# What a MafI Immunity Protein Asks of a Small Binder

Target, a MafI family immunity protein from Streptomyces: MNHDREALIASWRRTRAHLDAARAYFAPLPGIDLSTTTEFLDHNELGLTFDCLVHLADDLGLPLDFWQHMDRAAREMRLYSDERHVPHREAADSCLRHLAVASERD
Starting binder, an 81-residue minibinder: NKKEDKQILWEVLRPLLRALREAGDDEEKQKKGVEEVIKSLTKKQKEILKETAEKLSGKKNLNEEELAEIVVEIMRDFRKQ

Backbone model:
């Protein structure tokens, strides 16, 4: 029985849900191009979606809830600690910094 | 400038991912598909892709064939859960 596969799919769905929620914070912002992020998300490239969203958000001062969604996605994908996710390390480090800053203002 | 380089990188990753999706699990098709995308890139796009691949792999002075092999490996790592 593919119990491990069902758990993996469930993890992907939770990750996607968090990334979807985070992406929604850009909807009222003018001049933001979400086409690359949306293509990655549509094809289940969740790690690349995360990278794109961190990049887009870097200088926008988004609220704590945005970074909480990003943090949850990063935890589901194990981006903070696992050497097998080295390409995402820069974005994960940036996410942690932004989360800390946003938490202090709350 | 760093922000522009990141944007260019994301634009390069789109066709690379399409080539890898078309190739499926066939490693030779993956390599050939990525080589074809690399040949189609502008000089600036190639420079940014090469710099990124060398940074992530720790390798230097990659030729185009070596670059394609490294890009396939890096893209697998980006796509892992």
């Amino acid at each position: 029985m593919n119990h491990d596969r069902e758990a993996l799919i469930a993890s992907w769905r939770r990750t996607r849900a968090h990334l979807d929620a985070a992406r929604a914070y850009f909807a009222p912002l003018p001049g933001i191009d979400l086409s690359t992020t949306t293509e990655f998300l549509d094809h289940n490239e969740l790690g690349l979606t995360f990278d794109c969203l961190v990049h887009l958000a870097d200088d926008l001062g988004l609220p704590l809830d945005f970074w909480q969604h990003m943090d949850r996605a990063a935890r589901e994908m194990r981006l903070y600690s696992d050497e097998r996710h080295v390409p995402h390390r820069e974005a994960a480090d940036s996410c942690l910094r932004h989360l800390a800053v946003a938490s202090e203002r709350d | 400038n760093k922000k522009e380089d990141k944007q260019i990188l994301w634009e390069v990753l789109r066709p690379l991912l399409r080539a890898l999706r078309e190739a499926g699990d066939d490693e030779e098709k993956q390599k050939k598909g990525v080589e074809e995308v690399i040949k189609s890139l502008t000089k600036k796009q190639k420079e940014i892709l090469k710099e990124t691949a060398e940074k992530l792999s720790g390798k230097k002075n990659l030729n185009e064939e070596e670059l394609a092999e490294i890009v396939v490996e890096i893209m697998r790592d980006f796509r892992k859960q």

## The site

Where does the binder sit? Mostly on target helices, along a surface that mixes greasy and charged residues. F40, L48, C52 and P87 offer nonpolar contact, E39, E45, D51 and D59 carry negative charge, and H43, H55 and H88 lie among them. E45 and D59 are in loops. The binder meets this surface mainly with its helix 1 and helix 4.

How firm is the evidence? Every structure and every binding outcome here is a computer prediction; nothing has been measured in a laboratory.

How do the trials connect? Each edit is made on the incumbent, the best design so far, and is kept only if it outranks it.

## Helix 1 along C52, F40 and E39

What does changing W to L at position 10, on helix 1, do to the starting design?

Predicted affinity rises by a large margin, and the edit is carried forward. In the starting design the binder's W10 lies against the target's D51 and C52. L10 keeps C52 but trades D51 for H55. Nearby, the binder's K3 side chain gains a hydrogen bond to the backbone of H55, and K6 swaps a salt bridge with the target's E90 for one with D51. A likely reason is size: leucine is still greasy but much less bulky than tryptophan, and may settle better here.

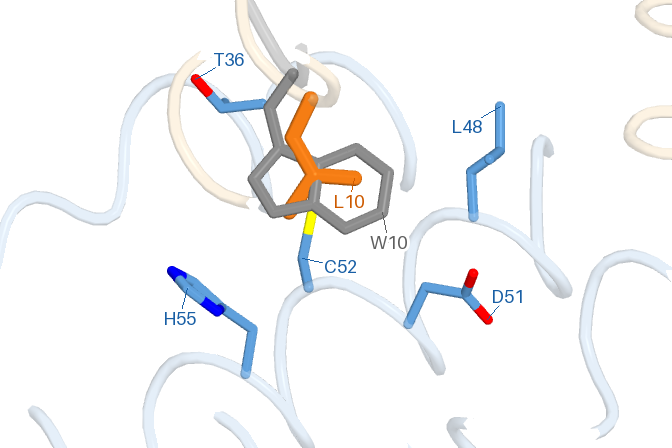
W to L at position 10, with the old side chain in gray, the new one in orange, and target residues T36, L48, D51, C52 and H55 in blue. Here and below, any dashes link polar atoms that lie close in one sampled model; a bond that most other predictions lack is treated as absent in the text.

With L10 in place, how does L to Y at position 17, further along helix 1, compare?

It comes out behind in the prediction, so the incumbent stays. L17 rests against the target's F40 and E45. Y17 holds both and adds H43, while the binder's R21 gains a hydrogen bond to H43. Against that, the binder's R14 loses its packing with F40, and Q81 leaves H85. Tyrosine is larger and more polar than leucine, which may disturb its neighbors more than the added contact repays.

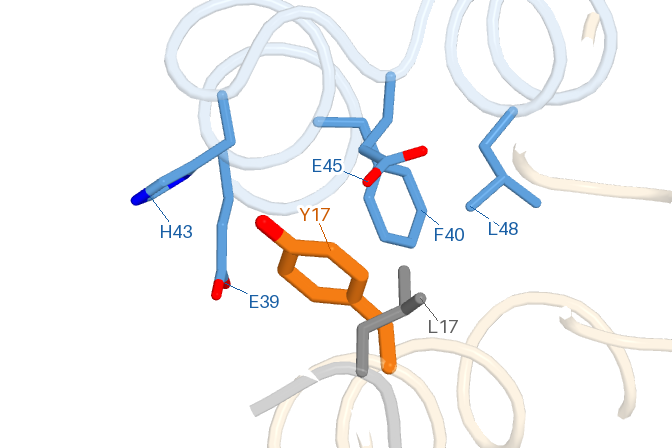
L to Y at position 17, shown with target residues E39, F40, H43, E45 and L48.

Does the kind of positive charge matter at position 6, on helix 1, when K becomes R?

The edit is predicted to be tolerated, with no real difference in rank, and the incumbent keeps K6. The lysine touches the target's H55 and forms a salt bridge with D51. The arginine also touches H55 but pairs with E90 instead. Both side chains are positively charged and both find an acidic partner, which probably explains the near tie.

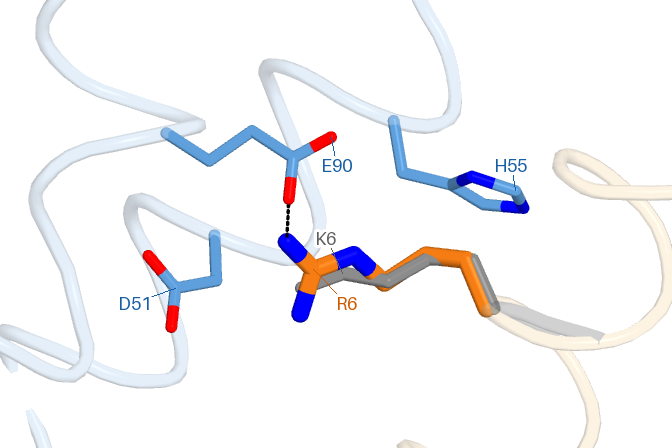
K to R at position 6, shown with target residues D51, H55 and E90.

What if R becomes I at position 18, where helix 1 passes the target's E39?

The modelled interface deteriorates severely, and the edit is dropped. R18 makes a salt bridge with E39. For I18 the prediction settles on no reliable placement, so its contacts cannot explain the result. Isoleucine is greasy where arginine is polar and charged, and that mismatch beside an acidic residue may contribute.

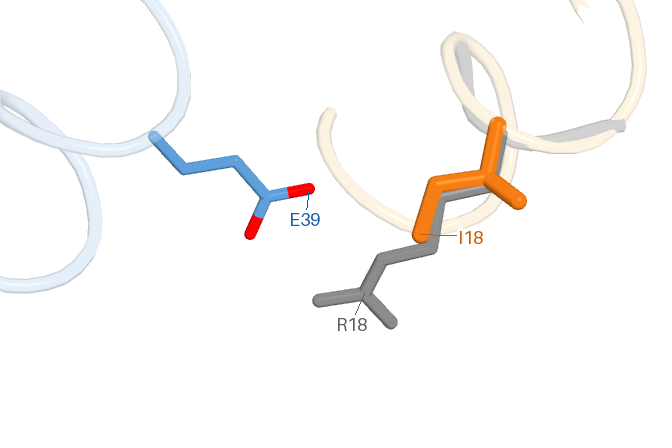
R to I at position 18, with the variant laid onto the earlier design's pose and target residue E39 shown.

## Helix 4 by E45 and P87, and the contact with E39

On helix 4, can an aromatic ring stand in for charge when R becomes F at position 79?

It ranks lower, and R79 remains. The arginine both packs against the target's E45 and forms a salt bridge with it. F79 leaves E45 and rests on L48. Changes also appear on helix 1, where K3 loses its contacts with the target's H55 backbone and D59, and K6 loses its salt bridge with D51. Phenylalanine has no charge to offer E45, which is one plausible part of the cost.

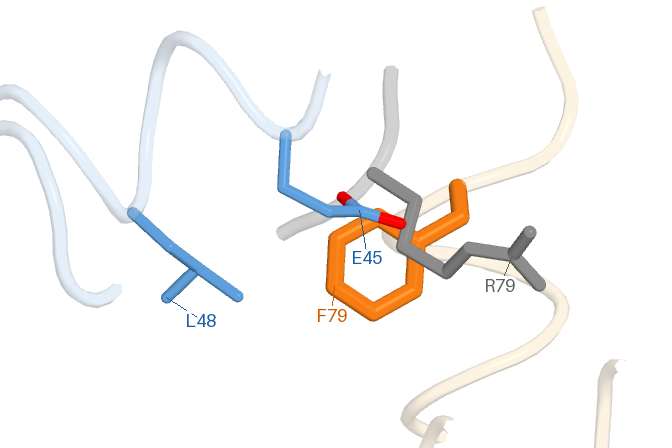
R to F at position 79, shown with target residues E45 and L48.

Returning to position 18 on helix 1, what follows from reversing the charge, R to E?

The edit is predicted to be strongly damaging, and the incumbent is unchanged. The salt bridge between R18 and the target's E39 cannot form with a glutamate, and again the model finds no dependable pose from which to read new contacts. Two negative charges near each other would be expected to repel, so that is a reasonable, though unconfirmed, explanation.

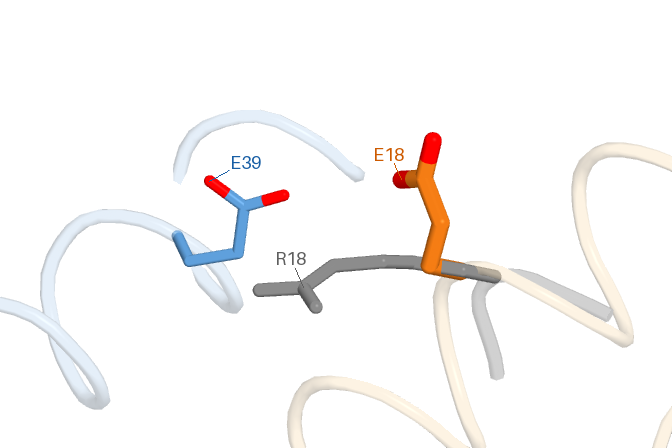
R to E at position 18, shown with target residue E39.

Near the end of helix 4, what does D to L at position 77 bring?

Predicted affinity rises, and L77 joins L10 in the incumbent. D77 has no steady contact with the target in the design being edited, whereas L77 packs against P87. The gain comes despite two losses elsewhere: K6 gives up its salt bridge with the target's D51, and Q81 leaves H85. A greasy side chain suits a proline surface better than a charged one does, which probably helps.

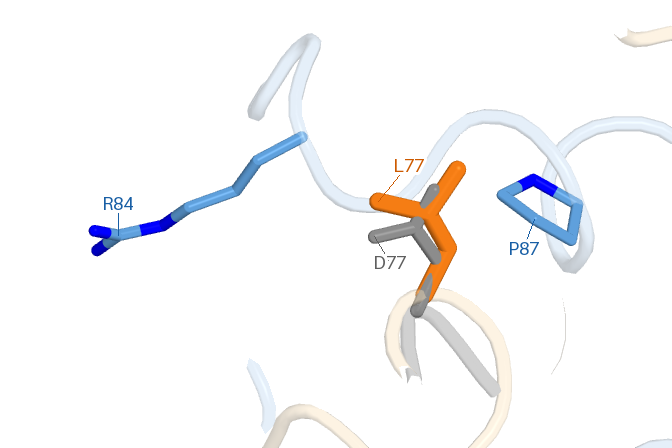
D to L at position 77, shown with target residues R84 and P87.

At position 79, is a small polar side chain enough, with R changed to N?

The variant comes out behind in the prediction and is not kept. N79 still reaches the target's E45 through a hydrogen bond, but the salt bridge and the packing of R79 are gone. Its neighbors shift too: L77 leaves P87, while F78 loses L48 and its backbone hydrogen bond to H88. K6 regains its salt bridge with D51. Asparagine is shorter and uncharged, so it likely holds this edge less well.

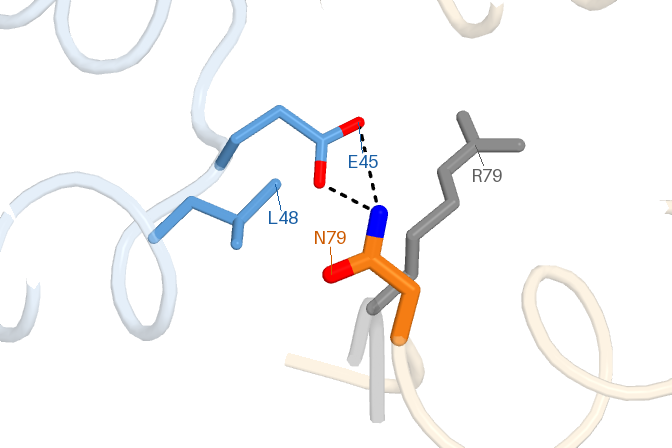
R to N at position 79, shown with target residues E45 and L48.

Next door on helix 4, how does F to L at position 78 fare?

The modelled interface improves, and L78 is carried forward with L10 and L77. The direct contacts hardly explain why: like F78, L78 packs against the target's L48, P87 and H88, and its backbone keeps the hydrogen bond to H88. The recorded difference is at Q81, whose side chain gains a hydrogen bond to the backbone of L46. Leucine evidently supplies enough greasy surface without an aromatic ring, at least in the model.

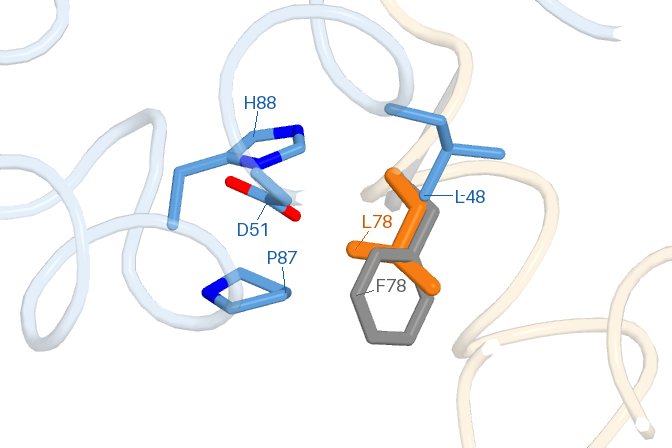
F to L at position 78, shown with target residues L48, D51, P87 and H88.

## Helix 1 around H55 and E39

Could more greasy surface help at position 7, on helix 1, with Q changed to L?

Predicted affinity falls sharply, and Q7 stays. The glutamine packs against the target's H55 and hydrogen-bonds to it. L7 turns to L56 instead. The binder's K3 and L10 also lose their contacts with H55, although L10 gains D51, L13 gains L48, and K6 gains a salt bridge with E90. Leucine's side chain cannot form a hydrogen bond, so H55 loses a polar partner, a likely contributor to the drop.

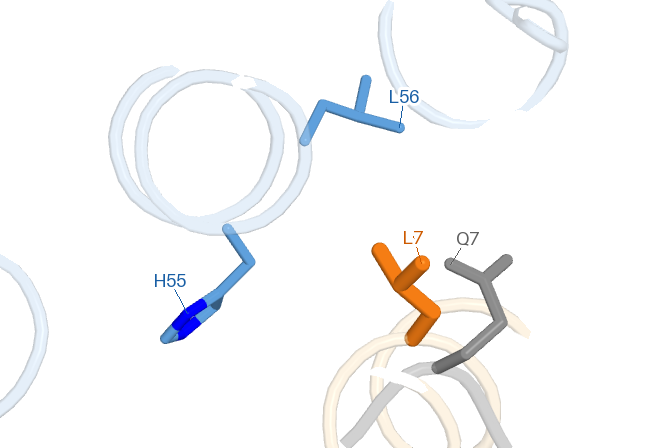
Q to L at position 7, shown with target residues H55 and L56.

How small can position 10 become, if L is cut back to A?

Too small, by this prediction: the variant ranks far lower, and the incumbent keeps L10. The leucine sits against the target's C52 and H55. A10 reaches neither and makes only slight contact with T36 and F40. K3 and Q7 lose their hydrogen bonds at H55 as well. New contacts by K6 with E90, L56 with P87, and Q81 with the backbone of N44 do not offset this. Alanine probably leaves too little greasy surface.

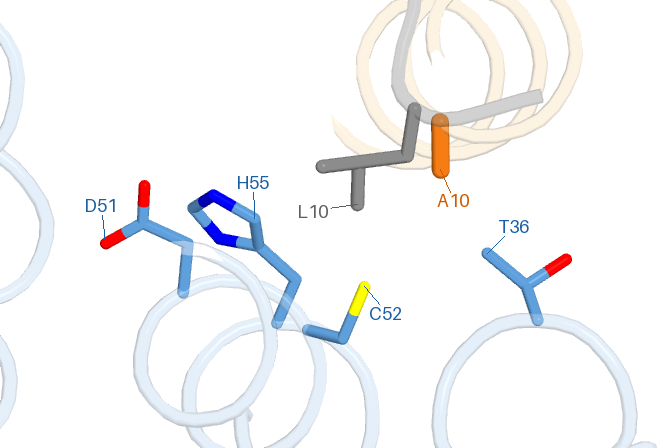
L to A at position 10, shown with target residues T36, D51, C52 and H55.

What does H do in place of R at position 18?

It is predicted to be tolerated, ranking about level with the incumbent, which is kept. The salt bridge between R18 and the target's E39 disappears, and H18 makes no lasting contact. R21 also loses its salt bridge with E39, and R14 stops packing against S35. The near tie suggests that the bridge from position 18 is not essential by itself. Histidine remains polar, unlike isoleucine, and lacks glutamate's negative charge, which may be why it is spared.

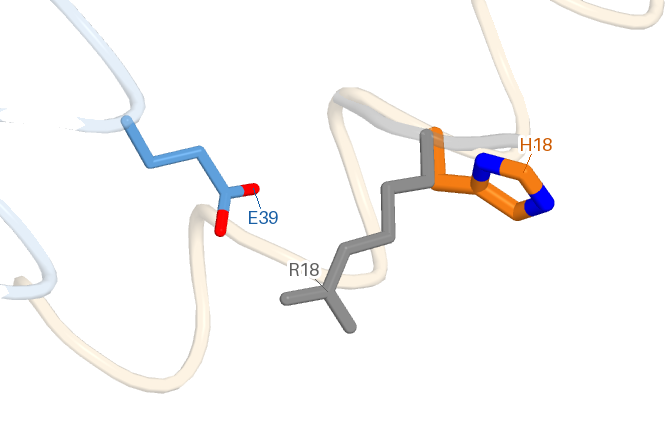
R to H at position 18, shown with target residue E39.

## The edges at E45 and H43

At position 79 on helix 4, what does a greasy, non-aromatic side chain do, with R changed to L?

The modelled interface deteriorates badly, and R79 is retained. L79 keeps only a faint contact with the target's E45, with no salt bridge. Around it, the binder's L17 and L78 lose their packing against L48, and L77 loses P87. Leucine cannot pair with E45's charge, which plausibly weakens this edge.

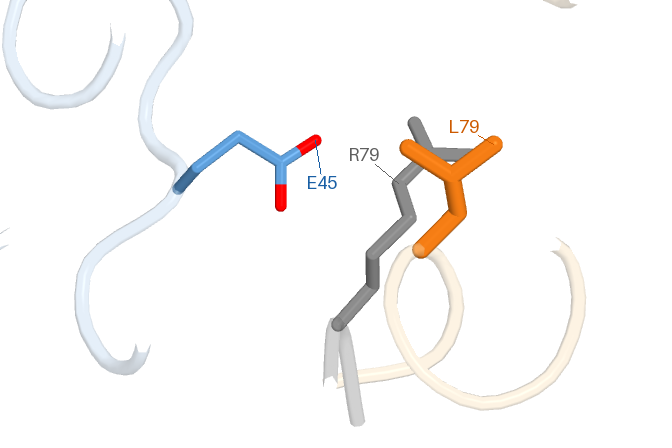
R to L at position 79, shown with target residue E45.

Is lysine an adequate substitute for R at position 21, on helix 1?

The prediction shows no clear change, so the incumbent stands. R21 packs against the target's H43 and makes a salt bridge with E39. K21 keeps H43 but not the bridge, while L17 gains H43 and loses L48. The shared positive charge and the retained H43 contact may be enough to hold the ranking level.

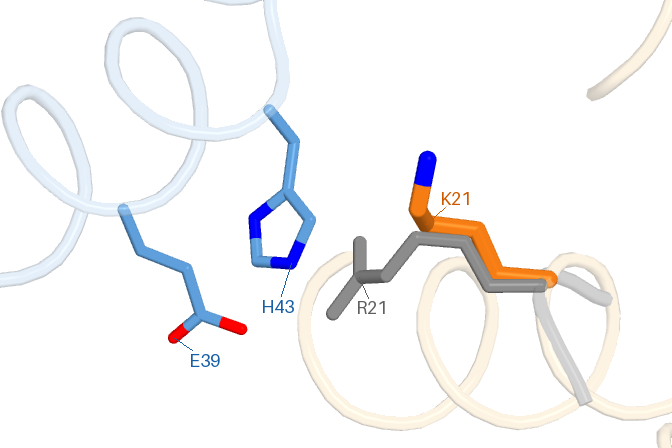
R to K at position 21, shown with target residues E39 and H43.

Would a ring bearing a polar group work at position 79, with R changed to Y?

This edit also comes out far behind in the prediction and is set aside. Y79 abandons the target's E45 for L48. L17 and L78 lose contact with L48, and L77 loses P87, even as L13 reaches L48 and K6 regains its salt bridge with D51. Tyrosine brings no positive charge to E45, a probable part of the penalty.

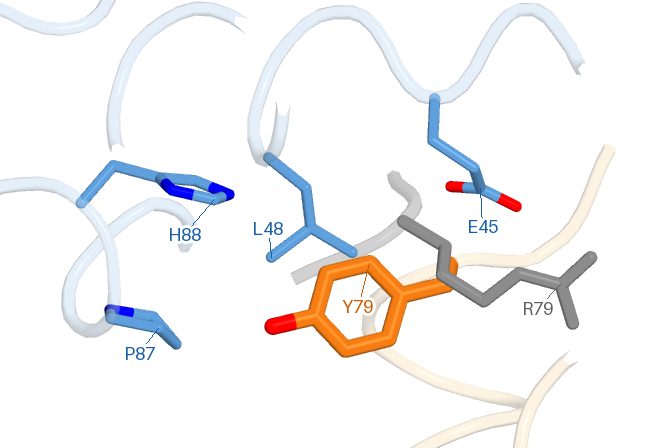
R to Y at position 79, shown with target residues E45, L48, P87 and H88.

If charge is what counts at position 79, is R to K a safe exchange?

No: predicted affinity falls by a large margin, and the incumbent remains. K79 preserves the salt bridge with the target's E45 but not the packing. Elsewhere L77 loses P87, L78 loses its backbone hydrogen bond to H88, and Q81 leaves W12. Charge alone is therefore not enough here; arginine's larger charged group may matter because it also packs.

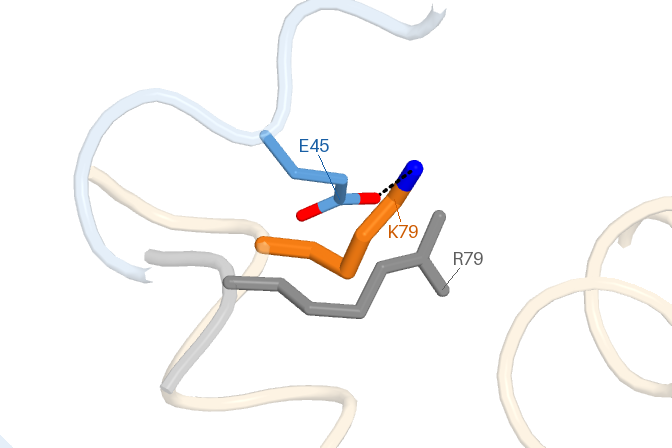
R to K at position 79, shown with target residue E45.

## The design that results

Which design finishes on top? The one carrying L10, L77 and L78, predicted to bind far better than the starting design, with a confidently modelled interface.

Final binder: NKKEDKQILLEVLRPLLRALREAGDDEEKQKKGVEEVIKSLTKKQKEILKETAEKLSGKKNLNEEELAEIVVEIMRLLRKQ

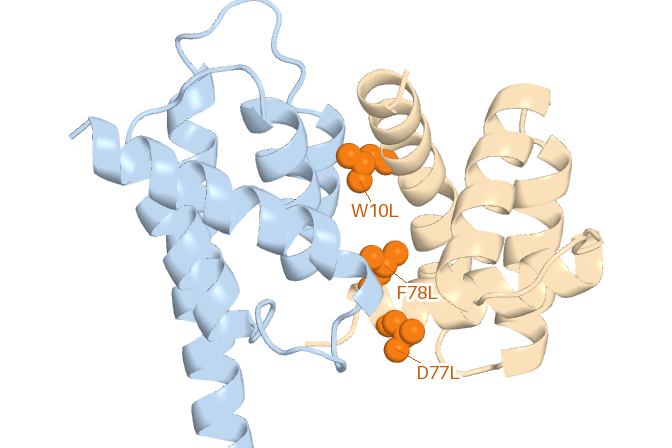
The whole final complex, with the target in pale blue, the binder in pale orange, and the side chains that differ from the start as orange spheres.

## What this target wants from a binder

Which positions carry the interface? The predictions favor a medium-sized greasy side chain at position 10, against C52 and H55: tryptophan ranks well below leucine, and alanine far below it. Leucine is also favored at 17 over tyrosine, near F40, E45 and L48, and at 77 and 78, near P87, L48 and H88.

Where is polarity needed? Position 7 favors glutamine, which hydrogen-bonds to H55. Position 79 is the most demanding, since all five replacements for arginine rank lower. Lysine's failure there suggests that a salt bridge with E45 is not sufficient without packing. Because neighboring contacts shift in those trials too, the cause remains uncertain.

Where is there freedom? Positions 6 and 21 accept either lysine or arginine. Position 18 accepts arginine or histidine, but isoleucine and glutamate are predicted to be very costly.

What is best avoided? The predictions argue against negative charge facing E39, greasy replacements at positions 7 and 79, and excess bulk at position 10. Two features remain untested: the binder's E11 lies near the target's D33, and its K80 near R84, each a pairing of like charges that could be worth examining.